Tuning a minibinder against PTO0204

The target is the DNA-binding protein PTO0204 from Picrophilus torridus: MDRDDELDEIRRRKMAEYQNMMQERAYEEEQKKAAAEEEARRQQILRQILSPEARERLSRLKLVRPDLVENVENQLIQLAGMGRINKVISDNELKSILLRLTENRHETRIERR

The starting design is a minibinder of 63 residues: SGLTVEEQKERIVRAADDKERAARIVETLLEMLPEDNTEAIQRLYVIYEILMFLAEKERAEAQ

Backbone model:
Amino acid sequence: MDRDDELDEIRRRKMAEYQNMMQERAYEEEQKKAAAEEEARRQQILRQILSPEARERLSRLKLVRPDLVENVENQLIQLAGMGRINKVISDNELKSILLRLTENRHETRIERR
Amino acid sequence: SGLTVEEQKERIVRAADDKERAARIVETLLEMLPEDNTEAIQRLYVIYEILMFLAEKERAEAQ
Repeated sequence: MDRDDELDEIRRRKMAEYQNMMQERAYEEEQKKAAAEEEARRQQILRQILSPEARERLSRLKLVRPDLVENVENQLIQLAGMGRINKVISDNELKSILLRLTENRHETRIERR
Repeated sequence: SGLTVEEQKERIVRAADDKERAARIVETLLEMLPEDNTEAIQRLYVIYEILMFLAEKERAEAQ
């Protein structure tokens, strides 16, 4: 194998490495864009179905109970998409829902630790 | 010149009945889930409580 064949092998390997890098970067950028678009849609729906005060309450609660807030937001968005939410939910109504969810009724049914 | 008061109450009650029916389906699913499927239980419980609360509020407003 002479010197020209060896250089051609190096060039092909470098090209393949560059192409793999570019494909990985494009995939990561597409994933970030898709995530941002999904979050924007979620926030648009939440603005339609929750009063500003209710959204502020969820934002404050998210600092302490992020899993609960994510779950509540997901189900509100799903129910809105099914046409089950026919009015803007007030802060008092959201507070009542959250109170029911934080009562100790589920500990006996959820024993994972 | 639109819906009578009684017709408006019937629409509200029907919407509340639809929400309660959906909540009862969710309740049945909760009863069928294995106890170790905690994520599904938590999701369905949140759906159940939202639907039941809204149905209760709509019925109260119709009276």

The binder lays its third helix across a largely helical patch of the target. In the middle, its Tyr45, Val46, Ile47, Ile50 and Leu51 cover a mostly greasy surface formed by target Val72, Gln75, Leu76, Leu79 and Leu101, and its Phe53 rests by target Ile97. At the rim, binder Glu49 and Glu56 form salt bridges with target Arg100, while binder Glu61 pairs with target Lys87.

Each mutant is built from the best design so far, the incumbent, and judged against it. All structures and binding effects here are predicted by computer, not measured at the bench.

1. Once p.Ala22Gln, p.Tyr45Thr and p.Glu49Ile are made, the predicted interaction is severely undermined. No reliable pose emerges, so only the old contacts offer clues. Threonine has less reach than Tyr45 toward target Leu101, and isoleucine cannot keep the salt bridge to target Arg100. Position 22, which grazed target Arg84, could also be responsible.

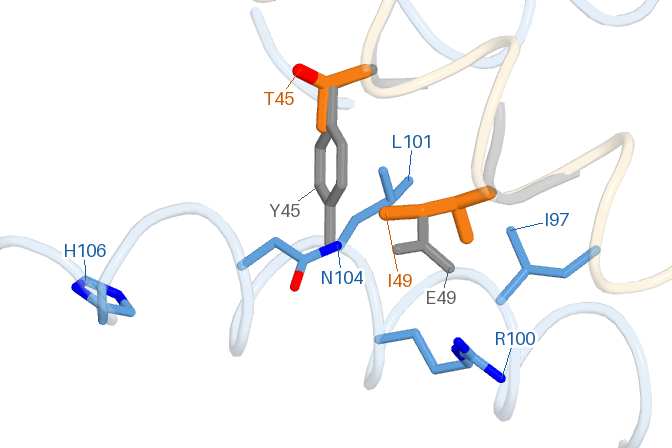
Binder changes p.Glu49Ile and p.Tyr45Thr, with old side chains gray, new ones orange, and target residues including Arg100 and Leu101 blue. Each close-up shows one of several predicted models, with close polar atoms joined by dashes; the discussion ignores those that don't recur across predictions.

2. Model output for p.Tyr45Asn, p.Val46Asn and p.Glu56Tyr: impaired binding. The pose shifts, and position 45 leaves target Leu101 for Arg109. Binder Asn46 hydrogen-bonds to target Gln75 but gives up Asn71 and Val72, while Tyr56 loses the bridge to target Arg100. The new contacts seem poor payment for the lost packing and charge pairing.

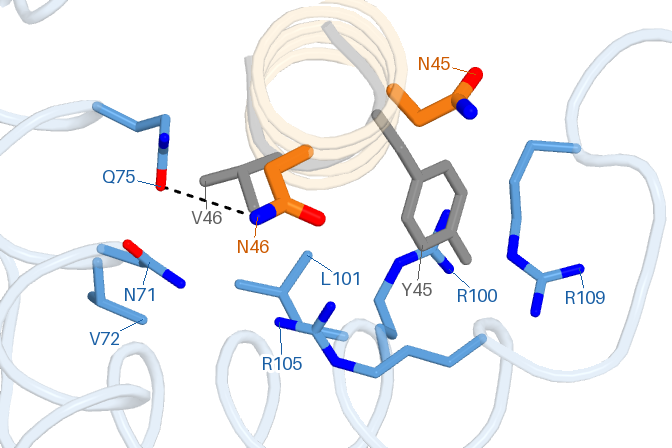
Changes p.Val46Asn and p.Tyr45Asn with target Val72, Gln75, Leu101 and Arg109.

3. The set p.Glu31Tyr, p.Arg43Tyr, p.Tyr45His and p.Lys57Glu, compared with the incumbent, is predicted to reduce affinity sharply. The binder can no longer be placed with confidence. Its Lys57 lay against target Glu93, where a glutamate may be repelled, and histidine is a more polar partner than tyrosine for target Leu101.

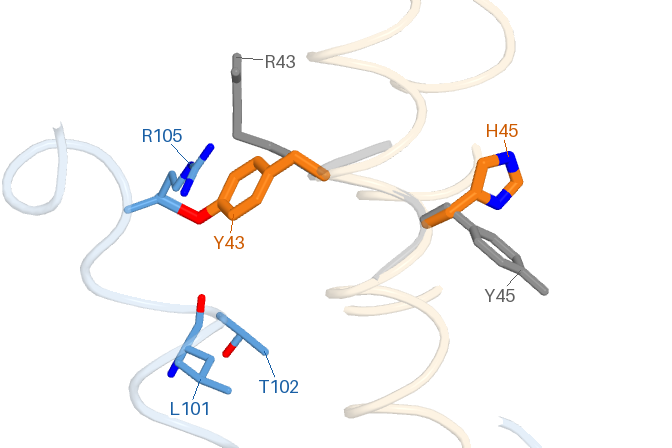
Changes p.Arg43Tyr and p.Tyr45His near target Leu101, Thr102 and Arg105, with the old binder laid onto the new pose.

4. Per the model, combining p.Pro34Arg, p.Arg43Glu and p.Ile47Phe probably boosts affinity greatly. Binder Phe47 keeps target Gln75 and Leu79 and reaches Met82, whose flexible, sulfur-bearing side chain suits an aromatic ring. Binder Glu6 gains a hydrogen bond to target Gln78, and Leu54 meets target Ile85. Position 43 stays marginal and Arg34 has no steady partner, though removing proline may stabilize the second helix. All three changes carry forward.

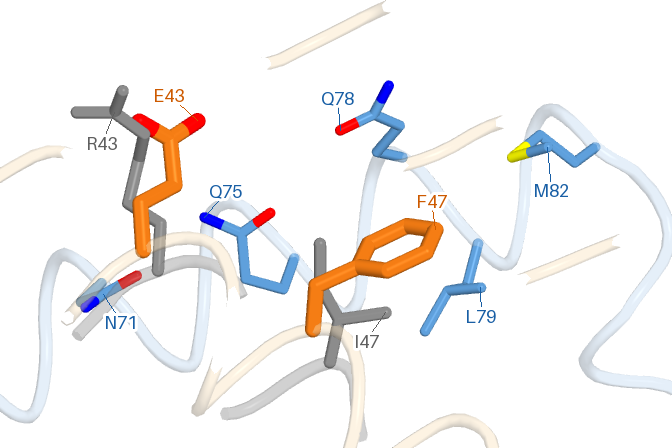
Changes p.Ile47Phe and p.Arg43Glu with target Asn71, Gln75, Leu79 and Met82.

5. Once p.Glu6Gln, p.Thr28Ile, p.Glu49Arg and p.Ala55Val are made, the modelled interaction is roughly preserved. Binder Arg49 puts a like charge beside target Arg100, yet still leans on it and on Leu101. Binder Gln6 keeps the bond to target Gln78, and extra packing elsewhere may offset the repulsion. The incumbent stays.

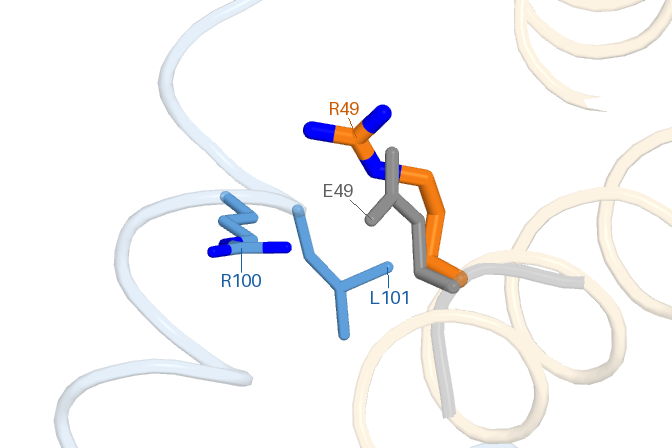
Change p.Glu49Arg beside target Arg100 and Leu101.

6. For p.Ala22Ser and p.Tyr48His, the model reports badly impaired binding, with no trustworthy pose. Neither original residue has a lasting partner on the target, so the contacts do not explain this. An effect on the binder's own fold is possible.

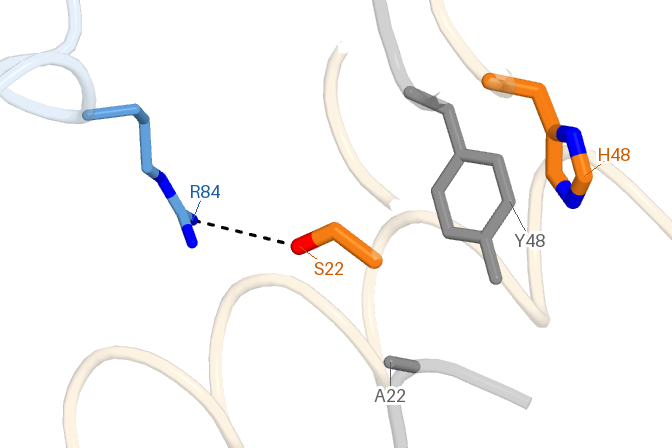
Changes p.Ala22Ser and p.Tyr48His with target Arg84, the old binder overlaid on the new pose.

7. Against the incumbent, p.Asp18Asn with p.Glu49Arg is predicted to reduce affinity. Binder position 18 stays off the interface. Position 49 again turns attraction to target Arg100 into repulsion, and this time also stops packing against it. That seems the likelier cost, despite a new salt bridge from binder Asp17 to target Arg84.

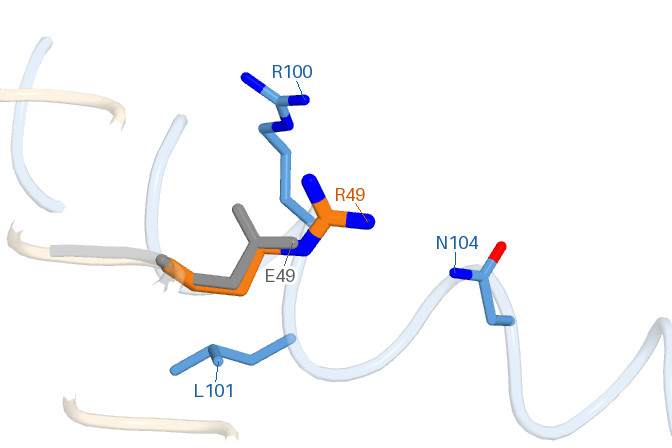
Change p.Glu49Arg with target Arg100, Leu101 and Asn104.

8. Per the model, p.Glu6Gln, p.Arg14Ala, p.Asp18Asn and p.Glu39Pro together probably boost affinity. Binder Gln6 hydrogen-bonds to target Gln78 as glutamate did, and binder Lys9 now settles against that same residue. The other changed positions make no steady target contact, so any contribution from them is presumably indirect. This mutant becomes the incumbent.

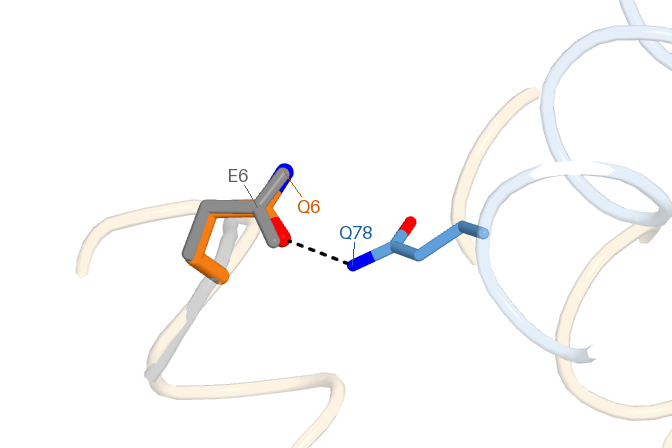
Change p.Glu6Gln beside target Gln78.

9. With p.Arg11Leu and p.Ala15Ser in place, the computed interaction is weakened. Both lie in the binder's first helix without engaging the target. Elsewhere, binder Glu49 and Leu54 lose packing against target Arg100 and Arg84 respectively, while other contacts form. Serine favors a helix less than alanine does, but the cause is unclear.

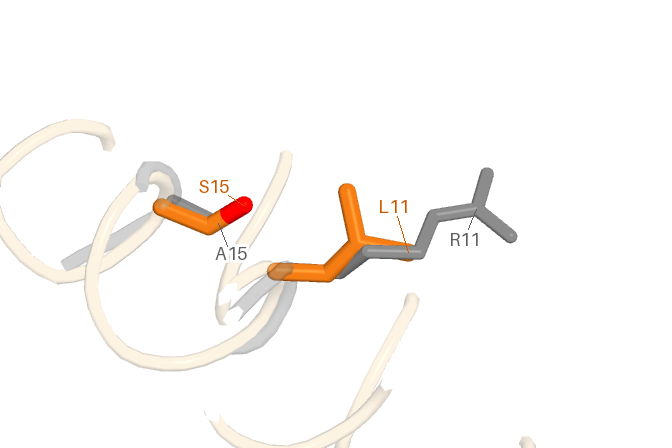
Changes p.Arg11Leu and p.Ala15Ser, with no target residue near enough to draw.

10. Model output for p.Asp36Trp and p.Tyr45Phe: impaired binding. From a binder loop, Trp36 reaches target Arg105 and His106. Binder Phe45 still covers target Leu101 but lacks the hydroxyl that in the incumbent bonds to target Asn104. That loss, or a disturbed loop, may outweigh the added contact.

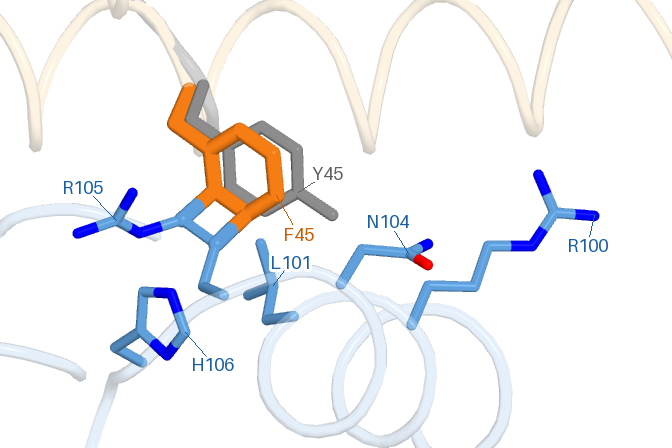
Change p.Tyr45Phe among target Leu101, Asn104 and Arg105.

11. The pair p.Arg34Pro and p.Asn37Asp is predicted to cut affinity far below the incumbent's. Little changes locally, as position 37 only brushed target Arg109. Farther off, binder Gln6 and Lys9 release target Gln78, and Tyr45 leaves target Leu101. Proline cannot donate a backbone hydrogen bond, so its return may distort the second helix and alter how the binder sits.

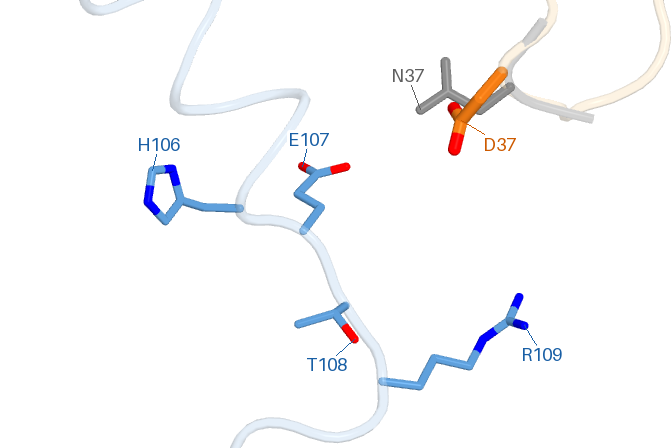
Change p.Asn37Asp near target His106, Glu107, Thr108 and Arg109.

12. According to the model, p.Thr28Ile, p.Asn37Pro and p.Glu49Arg probably lower affinity. Neither Ile28 nor Pro37 holds on to the target. Binder Arg49 once more faces target Arg100, and binder Glu56 loses its bridge too, which suggests that this target arginine is better served by acidic neighbors.

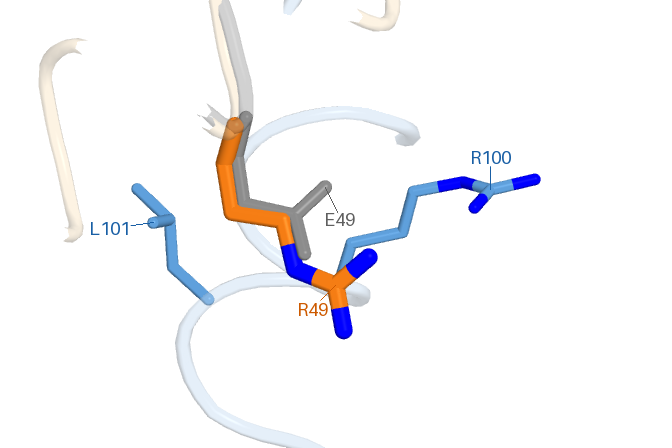
Change p.Glu49Arg next to target Arg100 and Leu101.

13. Once p.Phe47Val and p.Glu61Asp are made, the predicted interaction is heavily undermined. The small valine retains target Gln75 but loses Leu79 and Met82. Aspartate, a carbon shorter than glutamate, hardly reaches target Lys87, and the salt bridge goes. Both side chains appear too short, though their effects cannot be separated.

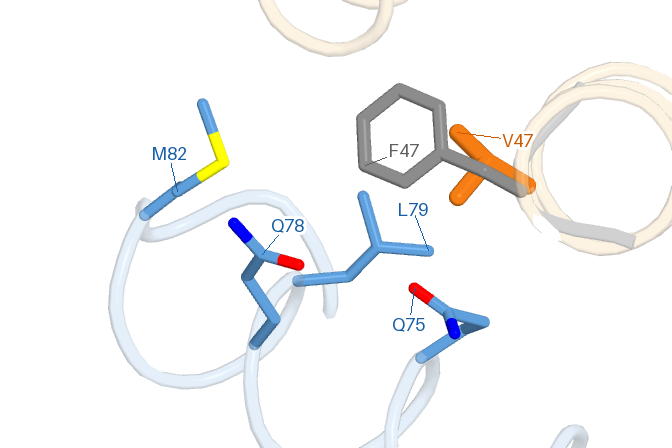
Change p.Phe47Val with target Gln75, Gln78, Leu79 and Met82.

14. For p.Tyr48His and p.Ala55Val, the model gives slightly improved binding, and both carry forward. Neither residue steadily touches the target, and binder Glu49 loses its packing against target Arg100, so the contacts leave the gain unexplained. Since His48 is tolerated here, suspicion for mutant 6 shifts toward Ser22, although the backgrounds differ.

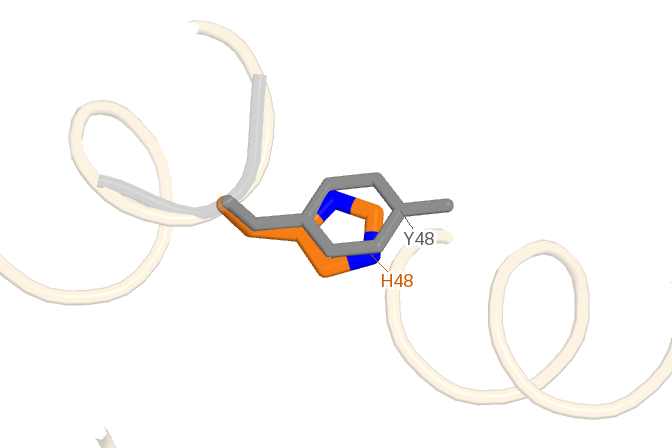
Change p.Tyr48His, with no target residue within drawing range.

15. Compared with the new incumbent, p.Arg34Pro plus p.Glu49Gln is predicted to reduce affinity steeply. Binder Gln49 keeps target Leu101. Arg34, however, had come to rest on target Arg109, and proline drops that contact, while binder Gln6 again parts from target Gln78. The echo of mutant 11 points toward proline, without isolating it.

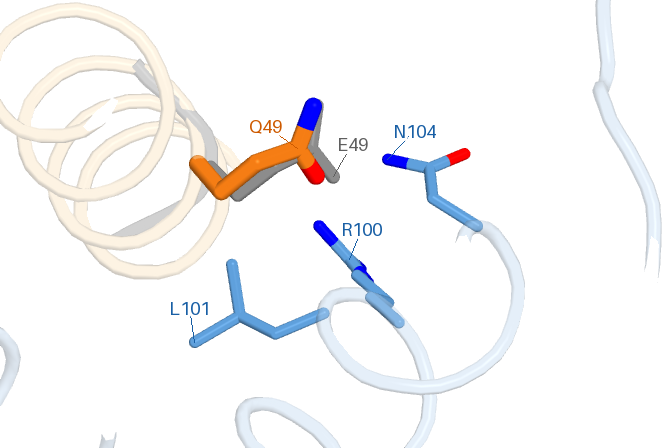
Change p.Glu49Gln with target Arg100, Leu101 and Asn104.

16. Per the model, p.Val13Trp, p.Leu30Tyr, p.Leu33Arg and p.Leu51Ile probably lower affinity. Binder Trp13 meets target Arg84, and Tyr30 bonds to the backbone of target Arg105. In exchange, binder position 33 loses target Arg105, positions 51 and 54 lose target Arg84, and Phe47 slips off target Met82. Gains at the edge apparently do not make up for thinner central packing.

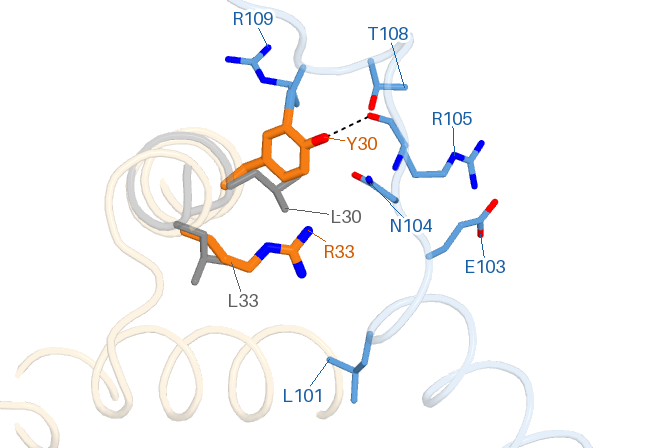
Changes p.Leu30Tyr and p.Leu33Arg near target Leu101, Glu103, Arg105 and Arg109.

17. Once p.Gln6Glu, p.Arg11Glu, p.Asn37Asp and p.Val46Thr are made, the computed interaction stays about level. Threonine, shaped much like valine, keeps the packing at binder position 46 and adds a hydrogen bond to target Asn71. Binder Asp37 pairs with target Arg105, Glu6 still bonds to target Gln78, and Glu11 stays clear of the interface. With no net gain, the incumbent stands.

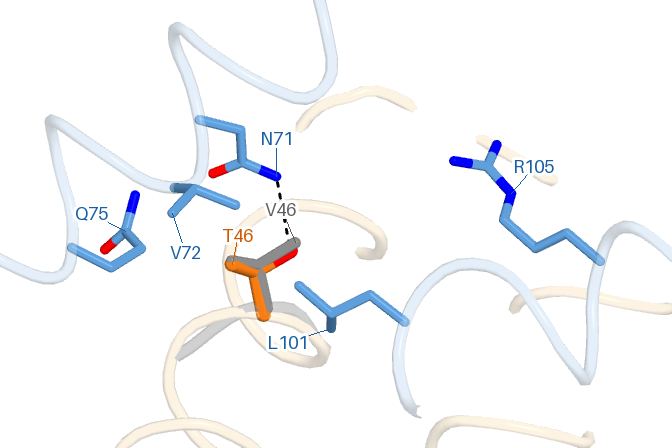
Change p.Val46Thr among target Asn71, Val72, Gln75 and Leu101.

The best design overall is mutant 14: SGLTVQEQKERIVAAADNKERAARIVETLLEMLREDNTPAIQELYVFHEILMFLVEKERAEAQ

It carries p.Glu6Gln, p.Arg14Ala, p.Asp18Asn, p.Pro34Arg, p.Glu39Pro, p.Arg43Glu, p.Ile47Phe, p.Tyr48His and p.Ala55Val. Its interface is modelled with confidence, and its predicted binding is far better than the starting design's.

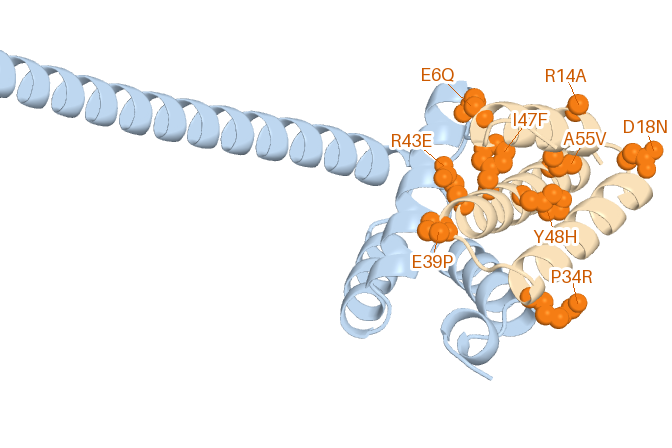
The final complex, with the target pale blue, the binder pale orange, and side chains that differ from the start as orange spheres.

What does this target want? The predictions favor a hydrophobic face on the binder's third helix. Phe47 reaches across target Leu79 and Met82, backed by binder Ile50, Leu51, Phe53 and Leu54. Tyr45 covers target Leu101, and position 46 suits a compact, branched side chain such as valine or threonine.

Around that core, they favor polar partners. Glutamine or glutamate at binder position 6 joins Lys9 in bonding to target Gln78, while binder Glu56, Lys57 and Glu61 complement the charges of target Arg100, Glu93 and Lys87. On the second helix, Leu33 and Arg34 lie against target Arg105 and Arg109.

Because the changes always come in groups, the cautions are inferences. The predictions argue against proline at binder position 34, shorter side chains at 47 and 61, and replacing Tyr45 or Ala22. Arginine at 49, facing the target's Arg100, breaks even at best. Above all, they favor keeping the central packing intact over adding contacts at the edge.